A minibinder against an ABC-type quaternary amine transporter

The surface covered by the binder was made largely of loops, with parts of helices and strands, and mixed aromatic and aliphatic side chains with polar and charged ones. It belonged to an ABC-type quaternary amine transporter from Halobacteroidaceae. The binder was a helical protein of 70 residues.

Target sequence: MLKVDVYKRLGDFELDIEFELDNEILVLFGPSGCGKSTTLELIAGLKVPDRGEISNQKITFFHKIKKDVKENLPINRRKIGYVFQDYSLFPHMTAFENIAYGIQESTYSKREIVDKVNKLLVELRLKGLADHYPGELSGGQKQRVAIARALVVEPDILLLDEPFSALDTLVREKLRQDLLRVHAEFKIPIIYVTHNLTDVFELADKVAVYNEGKIEQFGSKELVFYQPQTRNVARFVESKNIFDMSVVTKNDSEIVLSNEEFSIVIHDDNSLEVEEEVIITIRPEFIQIISNDLERRDENSYSGEIIRILNKGSVVRLFIKVFSKKGFDFIVDLAYDSNFKLAVGDNIDVYLPANKIHIISKN

Starting binder: SIRRRFKRIIEELLEVLESDPEEFDNFKEIISKVIDKDDPFYNVFLDLPFNFSPKQIEKLLKDLLNKLDR

Predicted structure:
Amino acid sequence: MLKVDVYKRLGDFELDIEFELDNEILVLFGPSGCGKSTTLELIAGLKVPDRGEISNQKITFFHKIKKDVKENLPINRRKIGYVFQDYSLFPHMTAFENIAYGIQESTYSKREIVDKVNKLLVELRLKGLADHYPGELSGGQKQRVAIARALVVEPDILLLDEPFSALDTLVREKLRQDLLRVHAEFKIPIIYVTHNLTDVFELADKVAVYNEGKIEQFGSKELVFYQPQTRNVARFVESKNIFDMSVVTKNDSEIVLSNEEFSIVIHDDNSLEVEEEVIITIRPEFIQIISNDLERRDENSYSGEIIRILNKGSVVRLFIKVFSKKGFDFIVDLAYDSNFKLAVGDNIDVYLPANKIHIISKN
Amino acid sequence: SIRRRFKRIIEELLEVLESDPEEFDNFKEIISKVIDKDDPFYNVFLDLPFNFSPKQIEKLLKDLLNKLDR
């Protein structure tokens, strides 16, 4: 169990975060400059927190109360593997030599070192590349050598800072699978920093959504994606239909929310009070296009005009104007279907299912 | 030219380490005095403290210089 509770002031920026992590993959997610990389640096000891505590079940890495430094373990004793955003290989060393670099010869025989390195070369799909120099390796191969180097010393924690950001989509997909396989074998905490939502879905057991030096939401990827707790989290996970609303009426089974432009009905939320202000959100893929079936149009159905179509390949994004004089009101994502003939200017009906509408408290 | 630059960086790092020994908490600052953050070698040297103490880093850099002298 890794425990992190740290505060650090960097000029006008304040980082104040707390989390716990078992042998699972934690993804730190959010925009650039929000404190994700700084969190890794504080855990590793590349920066010193102003106060707090970092520990696992074996050892305390850092502990400071006010000005009293009770522990500040040197970087090389924290047993941390660190993979930088720009992979860093020694250009005059082979892949083998780069991987073996951190192994203490006083601890292991030459044969033991060879065995450790060769095992990682196989596990990271680098067999046959041991004698190659970095200039002879692809970007994906260099990154796998960097990961092997971080792992060969058998760390207690693996930290990765946007490790795949410079690589093309197919290479990234393969490297994510390699990382999952390595995690299953080594059974250590992994902290993975990214601003890429695909990394969250493919890798995360837990997600910490960062904003302005704080964790705004911490939980499973499913909770973060479908139940964002703030407007910012909703934006970061691309729940793109976000509206400020007030509770207008409430009865036993139904709550009516309204703003200056439209009303919407929700069910099963007894915690809201009349006149309370809330934020609602619905994901673009949950909004439905209605042809001629009117049974579901008694609530949350609107007639609008397609003002923009964005073809994203397997998904087509529609921008629907209903009430707005100058823009659109709803974003709708549809699976691409060669039988669908939708054009800008077409009138369509959209339906927002009440059970797909998520409410965010303003408090 | 790459080899010559790599060697020069090692020499400058050793000079800083010898004049300001044992500030392990400030190793990133030491690297930043010698290597620009945008330099491709920046992260190469920033990796050293994860496996080595400051004394071991000094010894390692001296050993690297010997290898680079052919």

All structures and binding outcomes here are predictions, with no measured affinities behind them.

At the start, the binder's fourth helix and the following loop supplied most of the contacts, lying against target residues including L46, I75, F84, F90 and Y101. Each mutant was compared with the reference, meaning the best design up to that point.

1. D25K, in the binder's second helix, came out behind in the prediction. D25 had made no lasting contact with the target, and the mutant could not be placed reliably, so contacts did not explain the cost of reversing this charge.

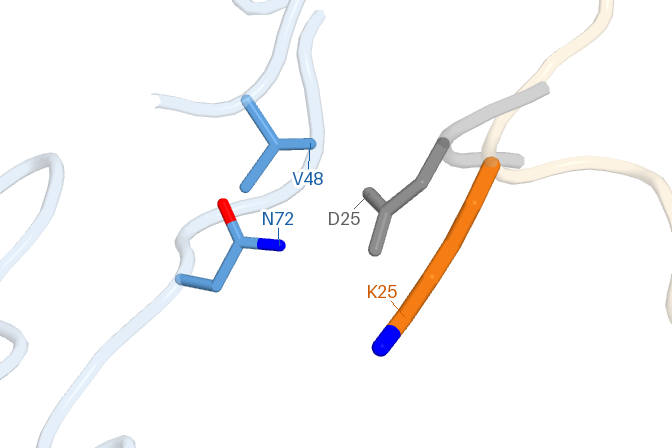
D25K overlaid on the earlier pose, with the old side chain in gray, the new one in orange, and target V48 and N72 in blue. Dashes in these pictures mark polar contacts in a single prediction; the description keeps to bonds found in a majority of the models.

2. V44P with D63K was predicted to impair binding severely. Binder V44, in the fourth helix, had rested against target S88 and F90, whereas D63, in the fifth, had no regular partner. No dependable bound arrangement emerged. Proline lacks a backbone hydrogen-bond donor and may have distorted the contact helix, although its effect was not separated from that of D63K.

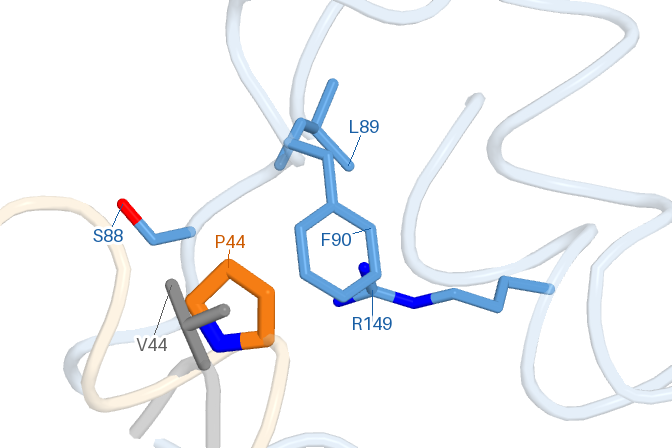
V44P beside target S88, L89, F90 and R149.

3. L64V, in the fifth helix, was computed to be unfavorable. The leucine had only grazed target H92 and M93, and the mutant's position on the target was uncertain. Valine is shorter and less suited to helices, so it may have weakened either this marginal contact or the binder's own fold.

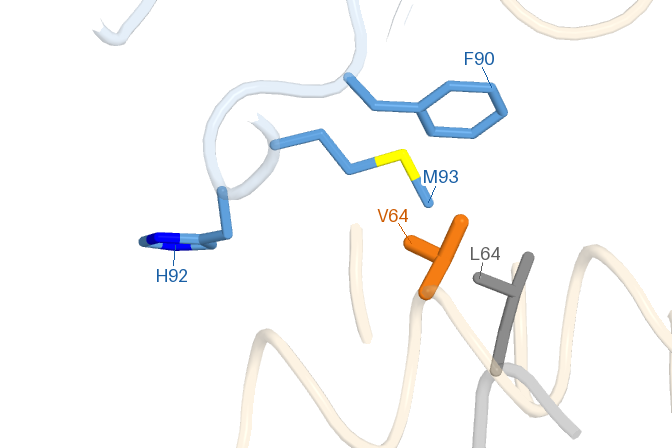
L64V with target F90, H92 and M93.

4. Together, D25L and V44I were predicted to diminish binding. Binder D25 had lain outside the steady contacts, while V44 had touched target S88 and F90, and the mutant gave no trustworthy pose for comparison. The extra carbon of isoleucine might have crowded a snug site, but the loss of a charge from the second helix could also have been responsible.

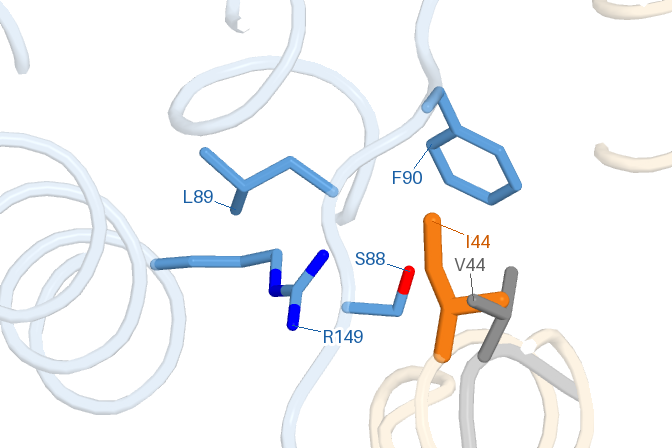
V44I near target S88, L89, F90 and R149.

5. I2Y, early in the first helix, came out behind the reference in the prediction. The isoleucine had no persistent target contact, and the model could not settle where the tyrosine mutant sat. The interface offered no explanation.

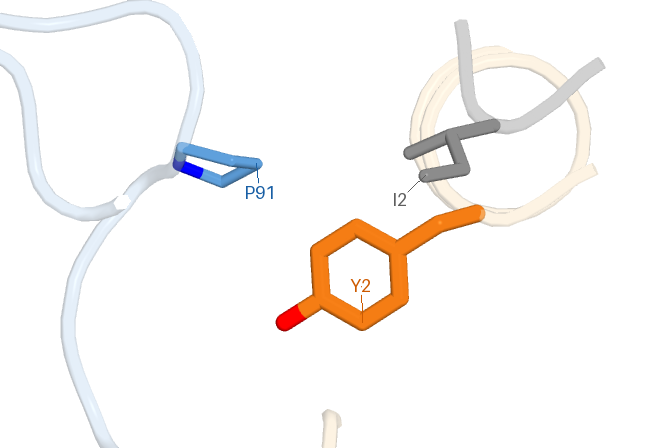
I2Y shown with target P91.

6. L46I, in the fourth helix, was predicted to impair binding. Binder L46 had nestled against target L46 and F84, and after the edit the complex was poorly defined. Isoleucine matches leucine in size and is similarly hydrophobic but branches nearer the backbone, which suggested that shape mattered here. The starting design remained the reference.

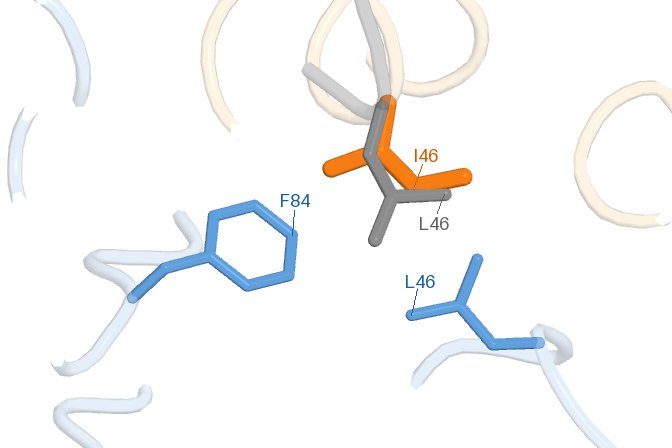
Binder edit L46I beside target L46 and F84.

7. F6M with E58L was predicted to improve binding, and the mutant became the reference. In the first helix, F6 had leaned on target F90 and H92, whereas M6 held no steady contact. Position 58, in the fifth helix, had none before or after. Elsewhere, binder N43 gained packing against target S88, and binder F50 lost its contact with target F84. These shifts did not clearly account for the gain, and neither edit was tested alone.

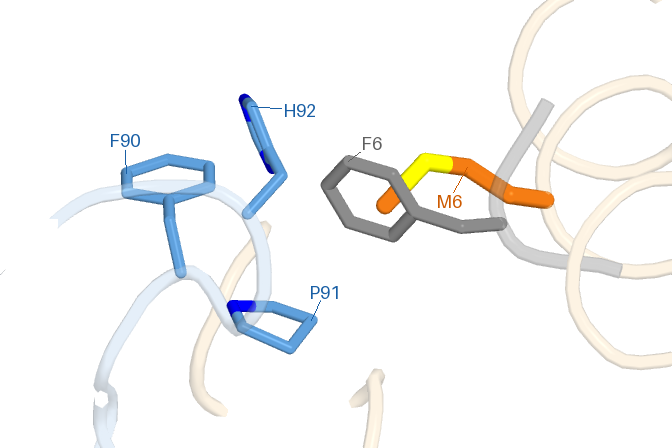
F6M with target F90, P91 and H92.

8. The pair K28I and F50Q was computed to be strongly unfavorable. Binder K28, in the third helix, had formed a salt bridge with target E41 while lying near the like charge of target K47. Binder F50, in the loop after the fourth helix, had sat among target A44, L46, I75, I80 and Y82. No convincing complex was obtained. Polar glutamine was probably a poor match for that hydrophobic cluster, though removal of the salt bridge may have contributed.

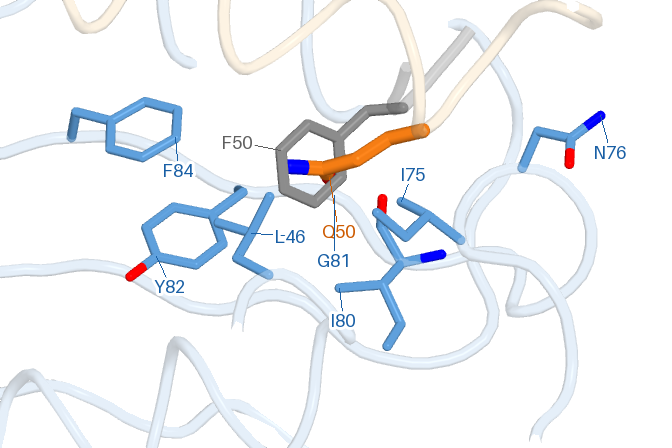
F50Q among target L46, I75, I80, Y82 and F84.

9. Combining L46I, D47N and L64A left the mutant far behind in the prediction, without a reliable pose. The first edit repeated the unfavorable change against target L46 and F84. Binder D47, in the fourth helix, had touched target F84 and formed a salt bridge with R149, which neutral asparagine could not retain. L64A shortened a side chain that had brushed target H92. The costs may have accumulated.

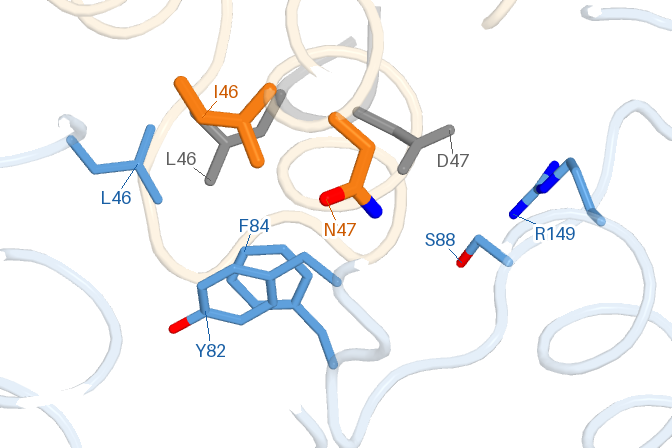
D47N and L46I with target L46, Y82, F84 and R149.

10. L46N alone was predicted to diminish binding sharply. The leucine had covered target L46 and F84, and the mutant's placement was unresolved. A shorter, polar amide presumably could not replace that nonpolar packing. Taken with L46I, this suggested that the site was sensitive to both hydrophobicity and shape.

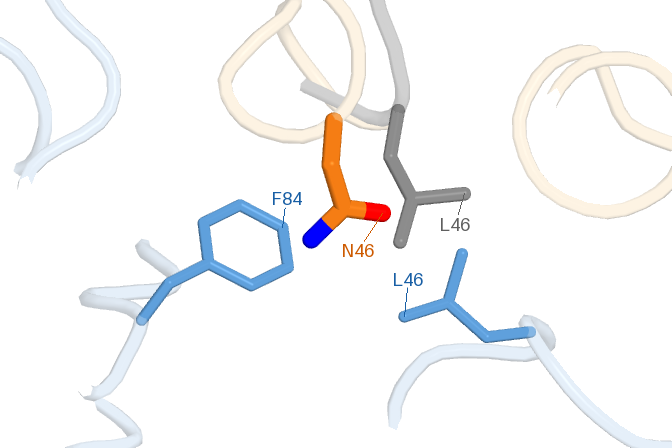
Binder edit L46N overlaid on the earlier pose, beside target L46 and F84.

11. N43E, L46M and F50P together were computed to be highly unfavorable. Binder N43 had contacted target F84 and S88, binder L46 had met target L46 and F84, and F50 had occupied the cluster around target I75 and Y82. The mutant's contacts could not be assigned with confidence. Proline removed a broad ring and restricted the loop backbone, a plausible cause, but the two fourth-helix edits could have shared the blame.

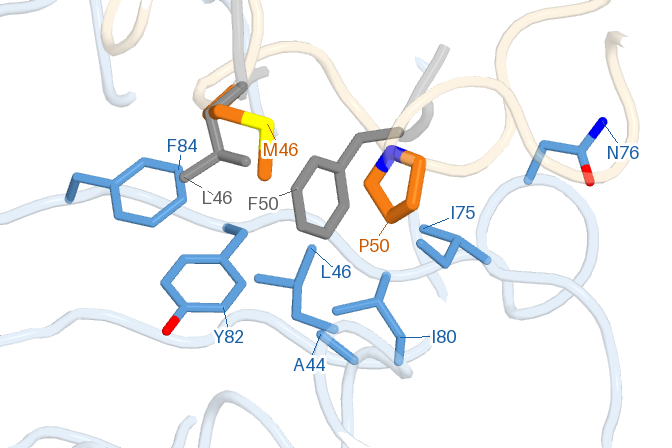
F50P and L46M with target A44, L46, I75, Y82 and F84.

12. D47H was predicted to boost binding and was carried forward alongside F6M and E58L. Histidine kept the contact with target F84 and packed against target R149 in place of the salt bridge. A negative charge thus appeared dispensable here. The flat imidazole ring may have fitted better against the aromatic ring and the planar end of the arginine.

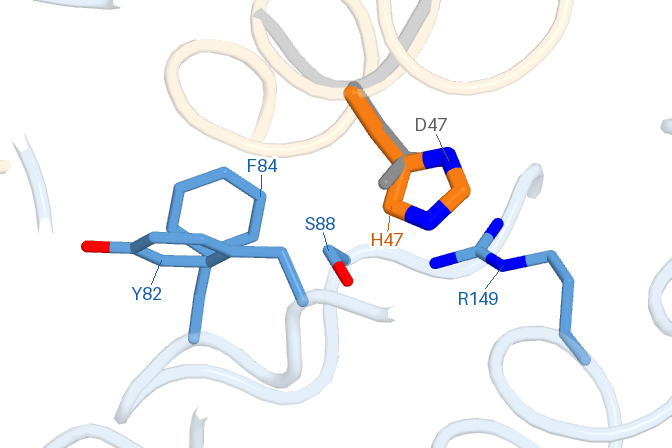
D47H beside target Y82, F84, S88 and R149.

13. N43K with L64D came out behind in the prediction and was not kept. Binder K43 still touched target F84 and added a salt bridge to D86. Binder D64 exchanged leucine's glancing contacts with target F90, H92, M93 and Y101 for a hydrogen bond to Y101. Binder F45, L48 and F50 gained packing, but binder L46 parted from target L46, and H47 from target F84. The new polar bonds may not have repaid the cost of stripping water from charged groups and rearranging the fourth helix's contacts.

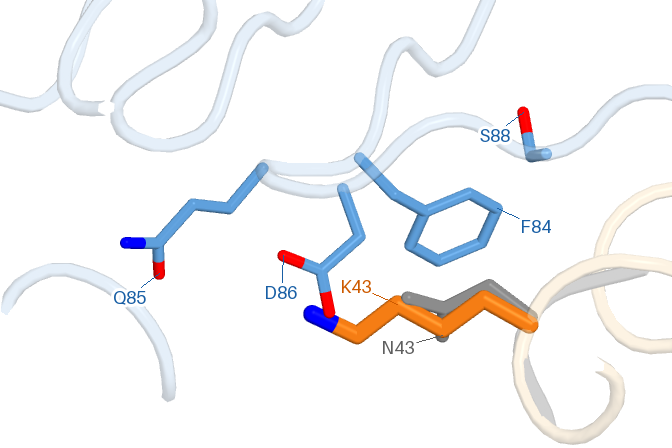
N43K with target F84, Q85, D86 and S88.

14. M6F, P49S and F52M came out far ahead in the prediction, making this mutant the reference. M6 had touched target H92 in the preceding reference, and the restored F6 reached F90 and P91 as well. At the end of the fourth helix, S49 preserved proline's packing against target I75 and its backbone hydrogen bond with N76. In the loop, M52 kept the contact with target Y101, lost that with G102 and added a backbone hydrogen bond to N76. Binder F45 gained target F90, and H47 bonded to the backbone of target Y82. Against this, binder K28 lost its salt bridge, F50 and N51 lost some packing, and K37 approached the like charge of target K47. Serine and methionine may have let the loop settle more freely, but no edit could be credited individually.

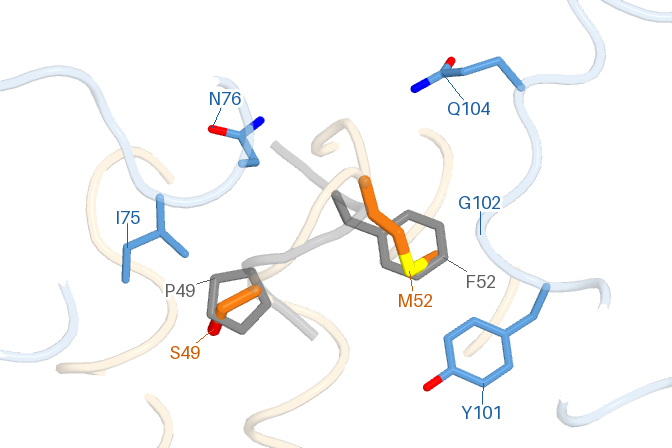
F52M and P49S near target I75, N76, Y101 and G102.

Mutant 14 was the best design overall, far ahead of the start in the prediction. It carried D47H, P49S, F52M and E58L, with phenylalanine restored at position 6.

Final binder: SIRRRFKRIIEELLEVLESDPEEFDNFKEIISKVIDKDDPFYNVFLHLSFNMSPKQILKLLKDLLNKLDR

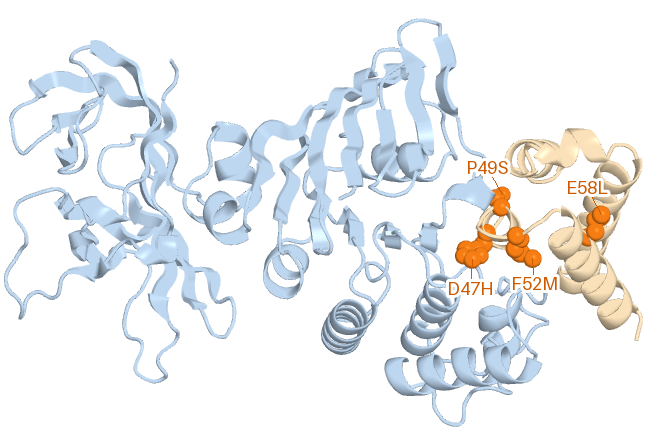
The whole final complex, with the target in pale blue, the binder in pale orange, and side chains that differ from the start as orange spheres.

For this target, the predictions favored nonpolar packing from the binder's fourth helix and adjoining loop. The clearest preference was for leucine at binder position 46, against target L46 and F84. Histidine was preferred to aspartate at 47, beside target F84 and R149. Valine at 44, against target S88 and F90, and phenylalanine at 50, against target I75 and Y82, also appeared worth keeping, although they were changed only in combinations.

Around this core, the favored design combined binder F6 against target F90 to H92, backbone hydrogen bonds from S49 and M52 to target N76, and L64 against target F90 and M93. The predictions argued against isoleucine or asparagine at binder position 46 and valine at 64. Less directly, they disfavored proline at 44 or 50, glutamine at 50, and the pair of added charges at 43 and 64, even though those charges formed new bonds with the target.